The surface that the nanobody covered on its target, a DUF1659 domain-containing protein from Companilactobacillus, consisted of a helical stretch, where acidic and hydrophobic side chains lay together, and a neighboring strand. All structures and binding effects described here were predicted by a model, and experiments might show otherwise.

The target sequence was: MDWEKTSINLTMTNDKYAKGKMVRSFNNIVANPTKEQIDLLVEGLIMLSDGDAFLKAEIIKHDAMVTE

The starting nanobody was: EVKLVESGGGLVQPGGSLRLSCAASGRDISTAAVGWYRQTPGKQRDLVAGIYSNDGTKYGDSVKGRFTISRDNTKNTVYLQMNSLKPEDTAVYYCAALLRDYETGPRRLYWGQGTQVTVSS

Here is the predicted structure of the unmutated complex.
């Protein structure tokens, strides 16, 4: 299998969002983001937000497999 | 429980300097992201400086080159050195630390009560 692309979904919580949650998606990131890289992204987003809390990150990897 | 206490504010002339302190008790902030914010009446709080979990720092454009954020982990304290102060820097300054609500809970900012900085002739 060959890595093709990686995306990350960050779930933010705030009472101002519908159902109290909002997902921020970032596509085409590095193949294997580290915990430190994810932590820095989250820290930046929370510090710029109006009262958001961070609930979870979900990493989605797309691998290609050639079958013949 | 975490408690953040800002100190070091006051009245200073234009061109002067102040050093703000944000002392934390109840929880360790040595690896936490910490921000300094400021607010004038009728406006939203602005992020002026941040120190992140890797000790990296970022600054708002209006304070870059004049303000320096740092931490002393032996004192569980984060500082804001403010140089070349301008009347536009007049505001209430708040620190905030990014911590979990509980061991596995969401991360959010915990705020101090603020310290007034006034830059005037």
């Amino acid at each position: 299998m060959d890595w093709e692309k990686t995306s990350i979904n960050l779930t933010m919580t705030n009472d101002k969002y519908a159902k109290g949650k909002m997902v921020r998606s970032f596509n085409n990131i590095v193949a294997n983001p580290t915990k430190e890289q994810i932590d820095l992204l989250v820290e930046g987003l929370i510090m710029l937000s109006d009262g958001d809390a961070f609930l979870k990150a979900e990493i989605i990897k797309h691998d290609a497999m050639v079958t013949e | 429980e975490v408690k953040l206490v800002e100190s070091g504010g006051g009245l200073v002339q234009p061109g002067g300097s102040l050093r703000l302190s944000c002392a934390a008790s109840g929880r360790d902030i040595s690896t936490a992201a910490v921000g300094w914010y400021r607010q004038t009446p009728g406006k939203q709080r602005d992020l002026v400086a941040g120190i992140y979990s890797n000790d990296g720092t970022k600054y708002g454009d209006s304070v870059k080159g004049r303000f320096t954020i740092s931490r002393d982990n032996t004192k569980n304290t984060v500082y804001l050195q403010m140089n070349s102060l301008k009347p536009e820097d007049t505001a209430v300054y708040y620190c905030a630390a990014l911590l979990r609500d509980y061991e596995t809970g969401p991360r959010r900012l915990y705020w101090g009560q603020g310290t007034q900085v006034t830059v005037s002739s």

Residues were numbered sequentially along each chain, not by an antibody scheme. The nanobody initially surrounded the target's helical Glu43 with Ala33 of CDR1, Tyr52 and Ser53 of CDR2, and Leu98 of CDR3. Its framework residues Tyr37 and Leu47 met target Met47, while CDR3 extended to Ala53 and Phe54 on the target strand. Each trial was made from the current lead and judged against it, and only improvements were carried forward.

Trial 1 combined A33D in CDR1 with R107N in CDR3 and came out far behind in the prediction. Ala33 had rested against target Glu43, and Arg107 had formed a salt bridge with target Asp39 and a backbone hydrogen bond with Phe54. The variant could not be placed reliably. An acid beside Glu43 and a lost positive charge were both plausible causes.

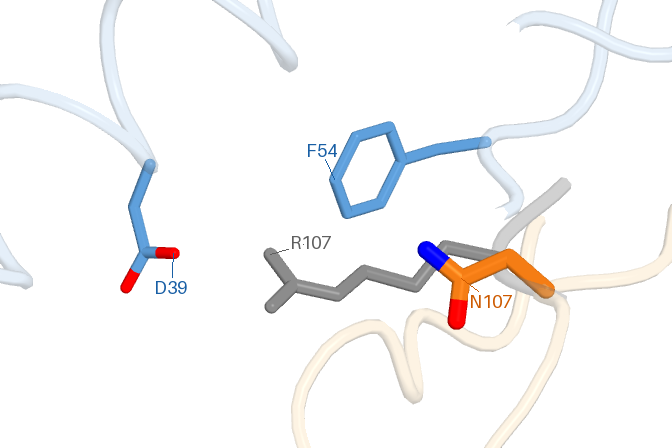
R107N is shown near target Asp39 and Phe54, with the old side chain in gray, the new one in orange and target residues in blue. The close-ups each come from a single predicted structure, whose polar contacts are dashed; a bond that most other predictions lack is treated as absent in the text.

In trial 2, the CDR3 mutation L98Q was computed to be favorable, and the variant became the current lead. Leucine had packed against target Glu43 and Ile46. Glutamine kept both contacts and added a hydrogen bond to the Glu43 backbone, while binder Arg107 gained contact with Ile46. The amide apparently supplied a polar interaction without sacrificing packing.

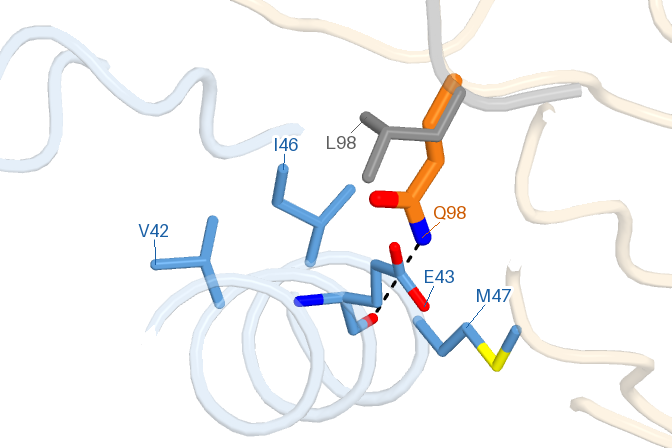
L98Q is shown with target Val42, Glu43, Ile46 and Met47.

Trial 3 introduced Y52N and N54D into CDR2, giving what was expected to be a much weaker binder. In the current lead, Tyr52 lay across target Leu40, Glu43 and Gly44, and Asn54 touched Leu40. No dependable binding geometry emerged, perhaps because a broad ring was removed as a negative charge was added near an acidic helix.

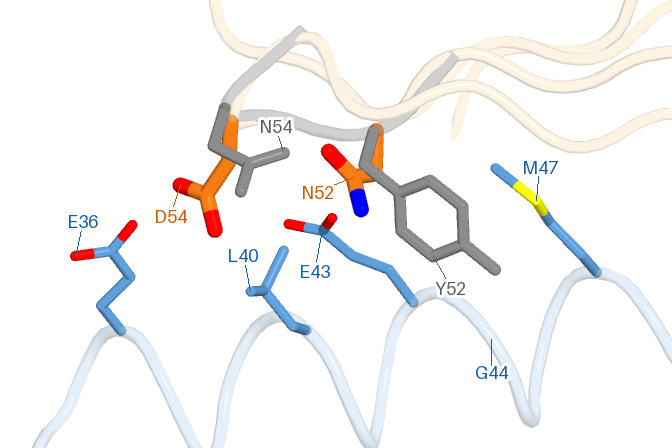
Y52N and N54D are superimposed on the earlier design's pose, with target Glu36, Leu40, Glu43, Gly44 and Met47.

R107G, alone in trial 4, was computed to be strongly unfavorable. Arginine had paired with target Asp39 and packed against Ile46 and Phe54, and without it the model found no convincing complex. Glycine can still form backbone hydrogen bonds, so the missing side chain or a more flexible loop was the likelier cause.

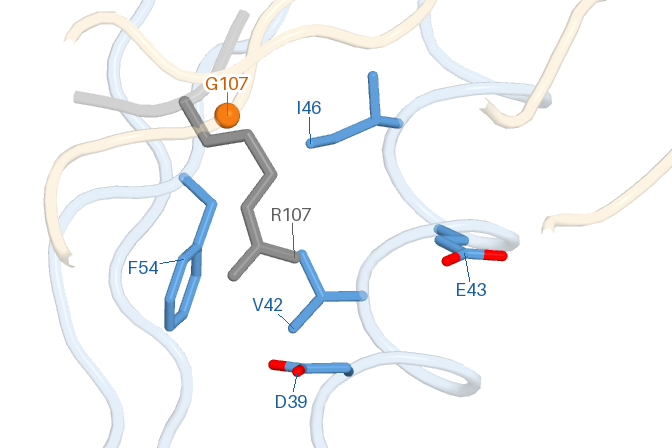
R107G is shown with target Asp39, Val42, Glu43, Ile46 and Phe54.

With I51F in CDR2 and Q98Y in CDR3, trial 5 fell far behind in the prediction. Ile51 had only grazed target Met47, whereas Gln98 had bonded to the Glu43 backbone. The variant's placement was uncertain, but either new ring might have been too bulky for its surroundings.

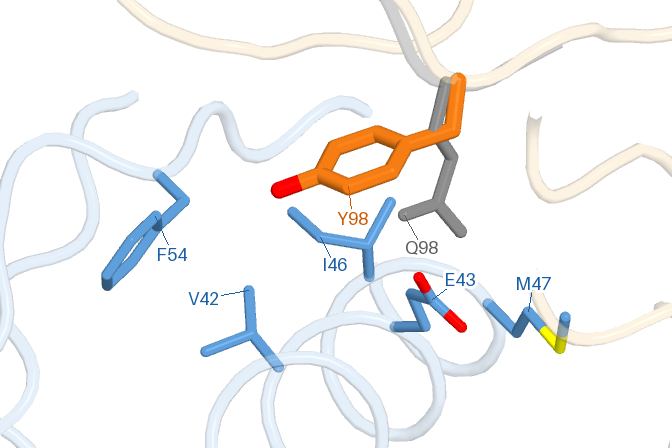
Q98Y appears beside target Val42, Glu43, Ile46, Met47 and Phe54.

Trial 6, A33R, was expected to yield a far weaker binder. Although alanine had sat against target Glu43, offering that glutamate a positive partner produced no reliable complex. This suggested that space mattered more than charge at binder position 33.

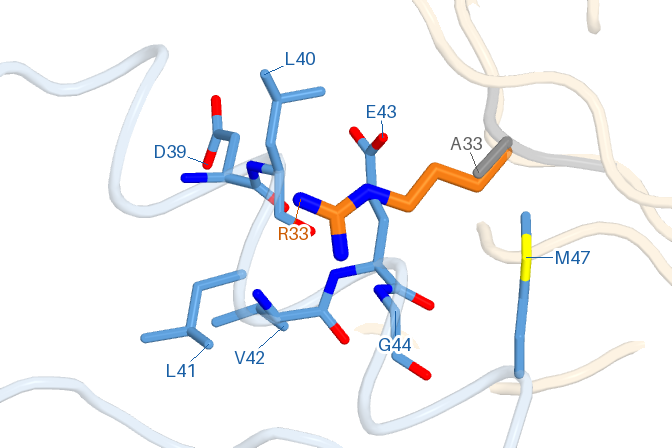
A33R is overlaid on the earlier design's pose, among target residues including Asp39, Leu40, Glu43 and Met47.

A33L and N54W, paired in trial 7, were computed to be highly unfavorable. The small original residues had contacted target Glu43 and Leu40, respectively, and their larger replacements left the binding mode unresolved. Crowding against the helix was a reasonable inference, though neither mutation was isolated.

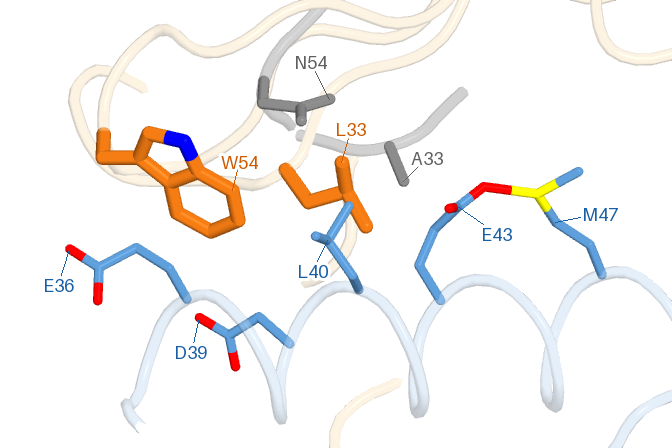
A33L and N54W are shown with target Glu36, Asp39, Leu40, Glu43 and Met47.

Trial 8 joined Q98K to R107V and came out far behind in the prediction. It removed both the amide that bonded to target Glu43 and the arginine that reached Asp39 and Ile46. No trustworthy new contacts could be assigned, and a positive charge at binder position 98 seemingly did not compensate.

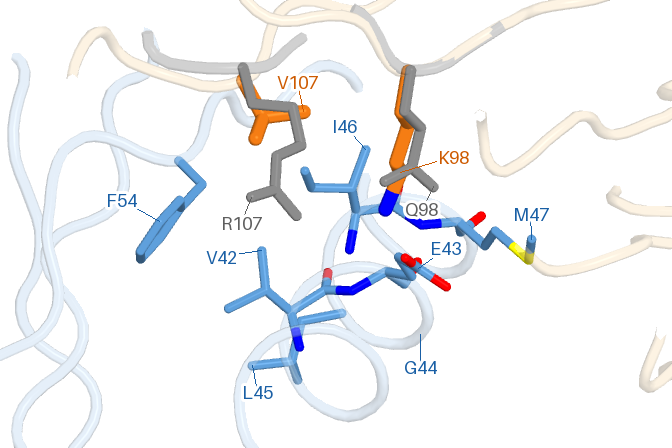
Q98K and R107V are superimposed on the earlier design's pose, near target residues including Glu43, Ile46 and Phe54.

A much weaker binder was expected from trial 9, which made S53D in CDR2 and L109I in CDR3. Binder Ser53 had held target Glu43 through both backbone and side-chain hydrogen bonds, and Leu109 had leaned on target Ile46. The variant had no well-defined position. Replacing a hydroxyl with a carboxylate probably repelled Glu43, although the altered branching of isoleucine could also have contributed.

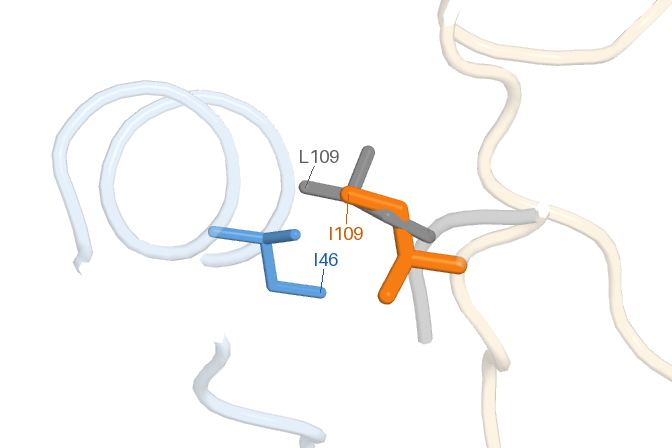
L109I is overlaid on the earlier design's pose beside target Ile46.

In trial 10, the reversion Q98L together with R107T was computed to be strongly unfavorable. Leu98 still packed against target Glu43 and Ile46 but lacked the hydrogen bond. Thr107 preserved the packing and backbone bond with target Phe54 while losing Asp39 and Ile46. Holding the strand thus appeared insufficient when contacts with the helix were lost.

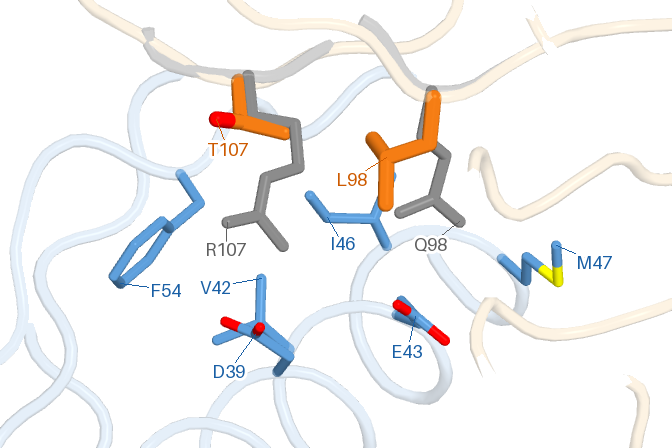
R107T and Q98L are shown with target Asp39, Val42, Glu43, Ile46, Met47 and Phe54.

Trial 11 paired K58I in CDR2 with Q98L and came out behind in the prediction. Neither residue at binder position 58 made a persistent target contact. The reversion removed the hydrogen bond to target Glu43, and binder Arg107 lost its contact with Ile46. Because this undid the gains of trial 2, Q98L was the more likely cause.

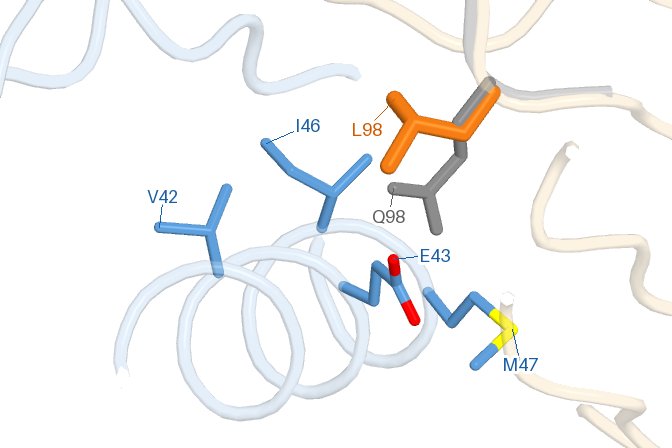
Q98L appears with target Val42, Glu43, Ile46 and Met47.

The R107F and L109A variant of trial 12 was expected to be a weaker binder. Phe107 retained the interactions with target Phe54 but not those with Asp39 or Ile46, and Ala109 scarcely reached Ile46. Both mutations reduced the covering of the same hydrophobic side chain, which may have explained the decline.

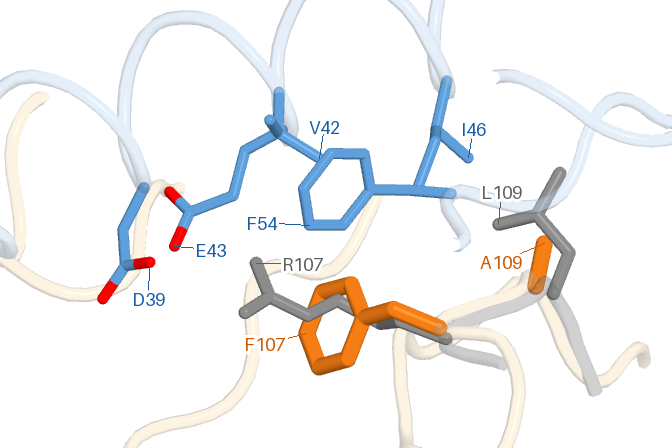
R107F and L109A are shown with target Asp39, Val42, Glu43, Ile46 and Phe54.

Trial 13 combined Y52F in CDR2 with P106L in CDR3 and came out ahead in the prediction, so both entered the current lead. Phe52 kept the tyrosine's contacts with target Leu40, Glu43 and Gly44 and added Met47. Where proline had only brushed the target strand, Leu106 packed against Ala53 and Leu55. Binder Arg107 also gained contact with target Val42. Broader nonpolar packing was the probable benefit, but it could not be assigned to either mutation alone.

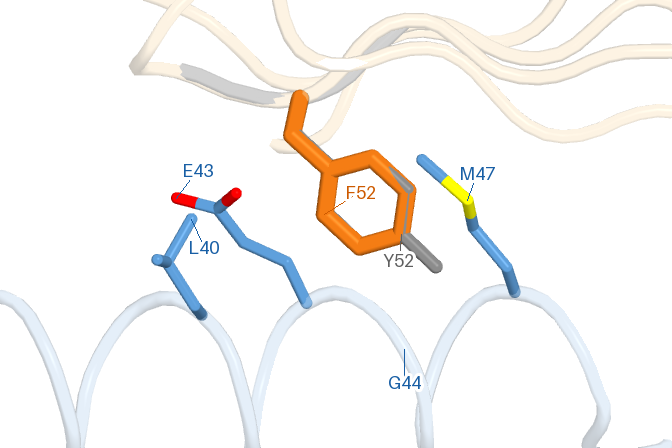
Y52F is shown against target Leu40, Glu43, Gly44 and Met47.

F52T and L109N, in trial 14, were computed to be unfavorable. Threonine retained only target Leu40 from the patch that the ring had covered, and Asn109 made only glancing contact with target Ile46. These more polar side chains seemed poor substitutes for the hydrophobic surfaces they replaced.

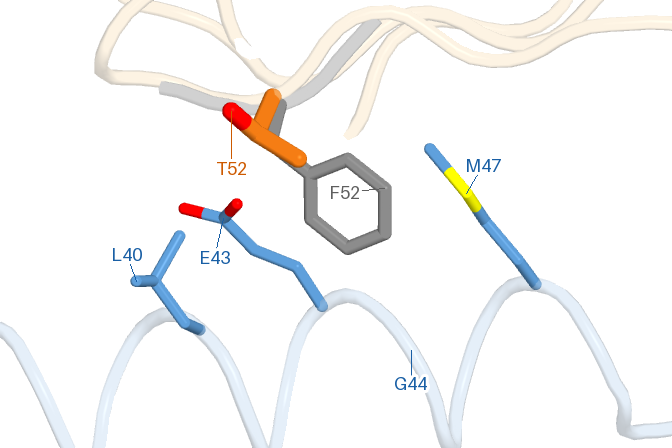
F52T is shown against target Leu40, Glu43, Gly44 and Met47.

The prediction put trial 15, R107N with R108L in CDR3, far behind. Leu108 packed against target Ala53 as arginine had. Asn107 maintained the interactions with target Phe54 but gave up Asp39, Val42 and Ile46. The contacts therefore pointed to position 107, where a short polar residue again failed to span strand and helix.

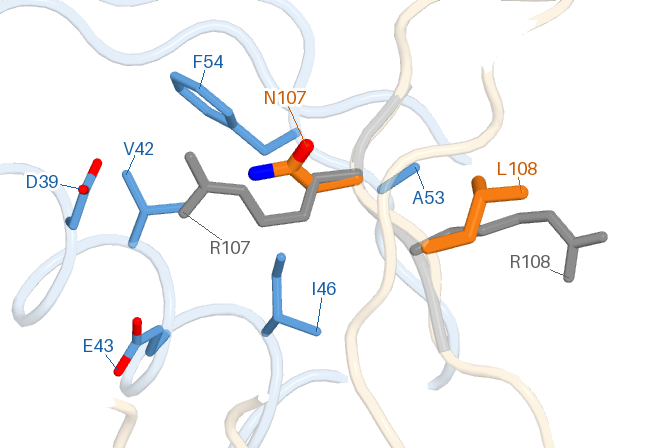
R107N and R108L appear with target Asp39, Val42, Glu43, Ile46, Ala53 and Phe54.

Trial 16 made the single mutation L109W, and the result was expected to be a much weaker binder. Tryptophan kept leucine's packing against target Ile46, added Met47 and formed a hydrogen bond to the Ile46 backbone. These richer contacts did not explain the loss.

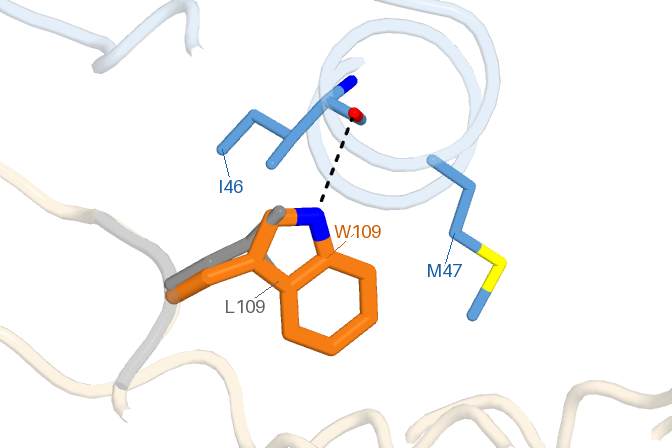
L109W is shown beside target Ile46 and Met47.

In trial 17, K58I with R107L was computed to be favorable, and both were carried forward. Ile58 lightly touched target Met47, where lysine had made no lasting contact. Leu107 lost the salt bridge to target Asp39 and the contact with Val42, yet kept the packing against Ile46 and Phe54 and the backbone bond. The salt bridge was therefore dispensable in this setting. Unlike threonine, phenylalanine and asparagine, leucine still engaged Ile46, which plausibly distinguished it, although the two mutations were not separated.

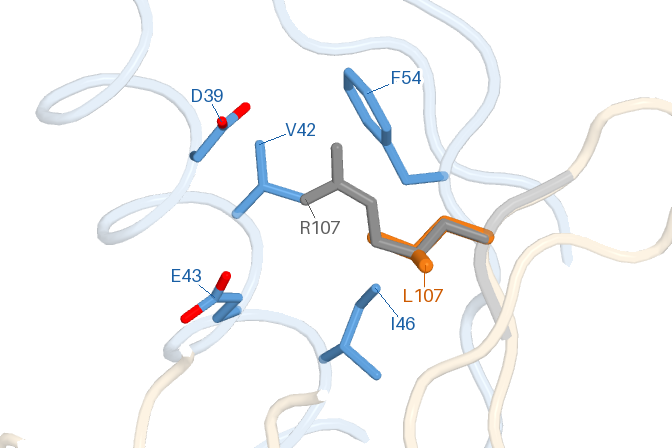
R107L is shown with target Asp39, Val42, Glu43, Ile46 and Phe54.

Trial 18, combining Q98R and L106W, came out far behind in the prediction. Gln98 had bonded to the target helix and Leu106 had covered target Ala53 and Leu55, but the variant could not be positioned with confidence. Either larger side chain might have disrupted the fit of CDR3.

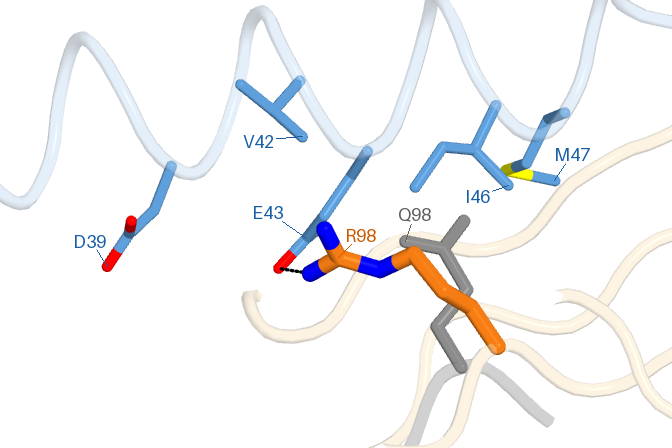
Q98R appears with target Asp39, Val42, Glu43, Ile46 and Met47.

The best design overall was that of trial 17, carrying Y52F, K58I, L98Q, P106L and R107L. It came out far ahead of the starting nanobody in the prediction, with a confidently modelled interface.

Its sequence was: EVKLVESGGGLVQPGGSLRLSCAASGRDISTAAVGWYRQTPGKQRDLVAGIFSNDGTIYGDSVKGRFTISRDNTKNTVYLQMNSLKPEDTAVYYCAAQLRDYETGLLRLYWGQGTQVTVSS

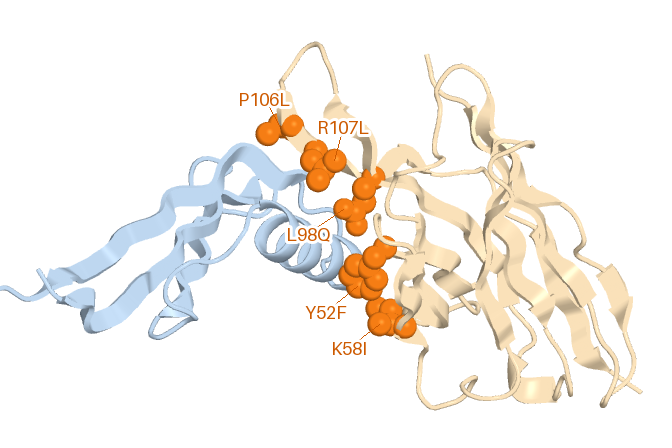
The whole final complex is shown with the target in pale blue, the binder in pale orange and the side chains that differ from the start as orange spheres.

Taken together, the predictions favored a binder that met target Glu43 with neutral hydrogen-bonding groups and covered the surrounding surface with nonpolar side chains. Around that glutamate, the preferred binder residues were a small Ala33, a hydrogen-bond donor in Ser53, and Gln98, which both packed and bonded to the target backbone. An aromatic ring at binder position 52 spanned the helix from Leu40 to Met47, supported by the unchanged Asn54, Tyr37 and Leu47. In CDR3, the favored design used medium-sized aliphatic residues: Leu106 against target Ala53 and Leu55, Leu109 against Ile46, and Leu107 bridging Ile46 and Phe54 while bonding to the strand through its backbone.

The predictions disfavored variants with bulk at binder position 33, acids at 33, 53 or 54, aromatic or basic residues at 98, small polar residues at 52, or side chains at 107 and 109 that no longer covered target Ile46. Many of these inferences rested on paired mutations. Tryptophan at 109 was disfavored on its own despite its added contacts, suggesting that this surface rewarded a suitable fit more than sheer contact.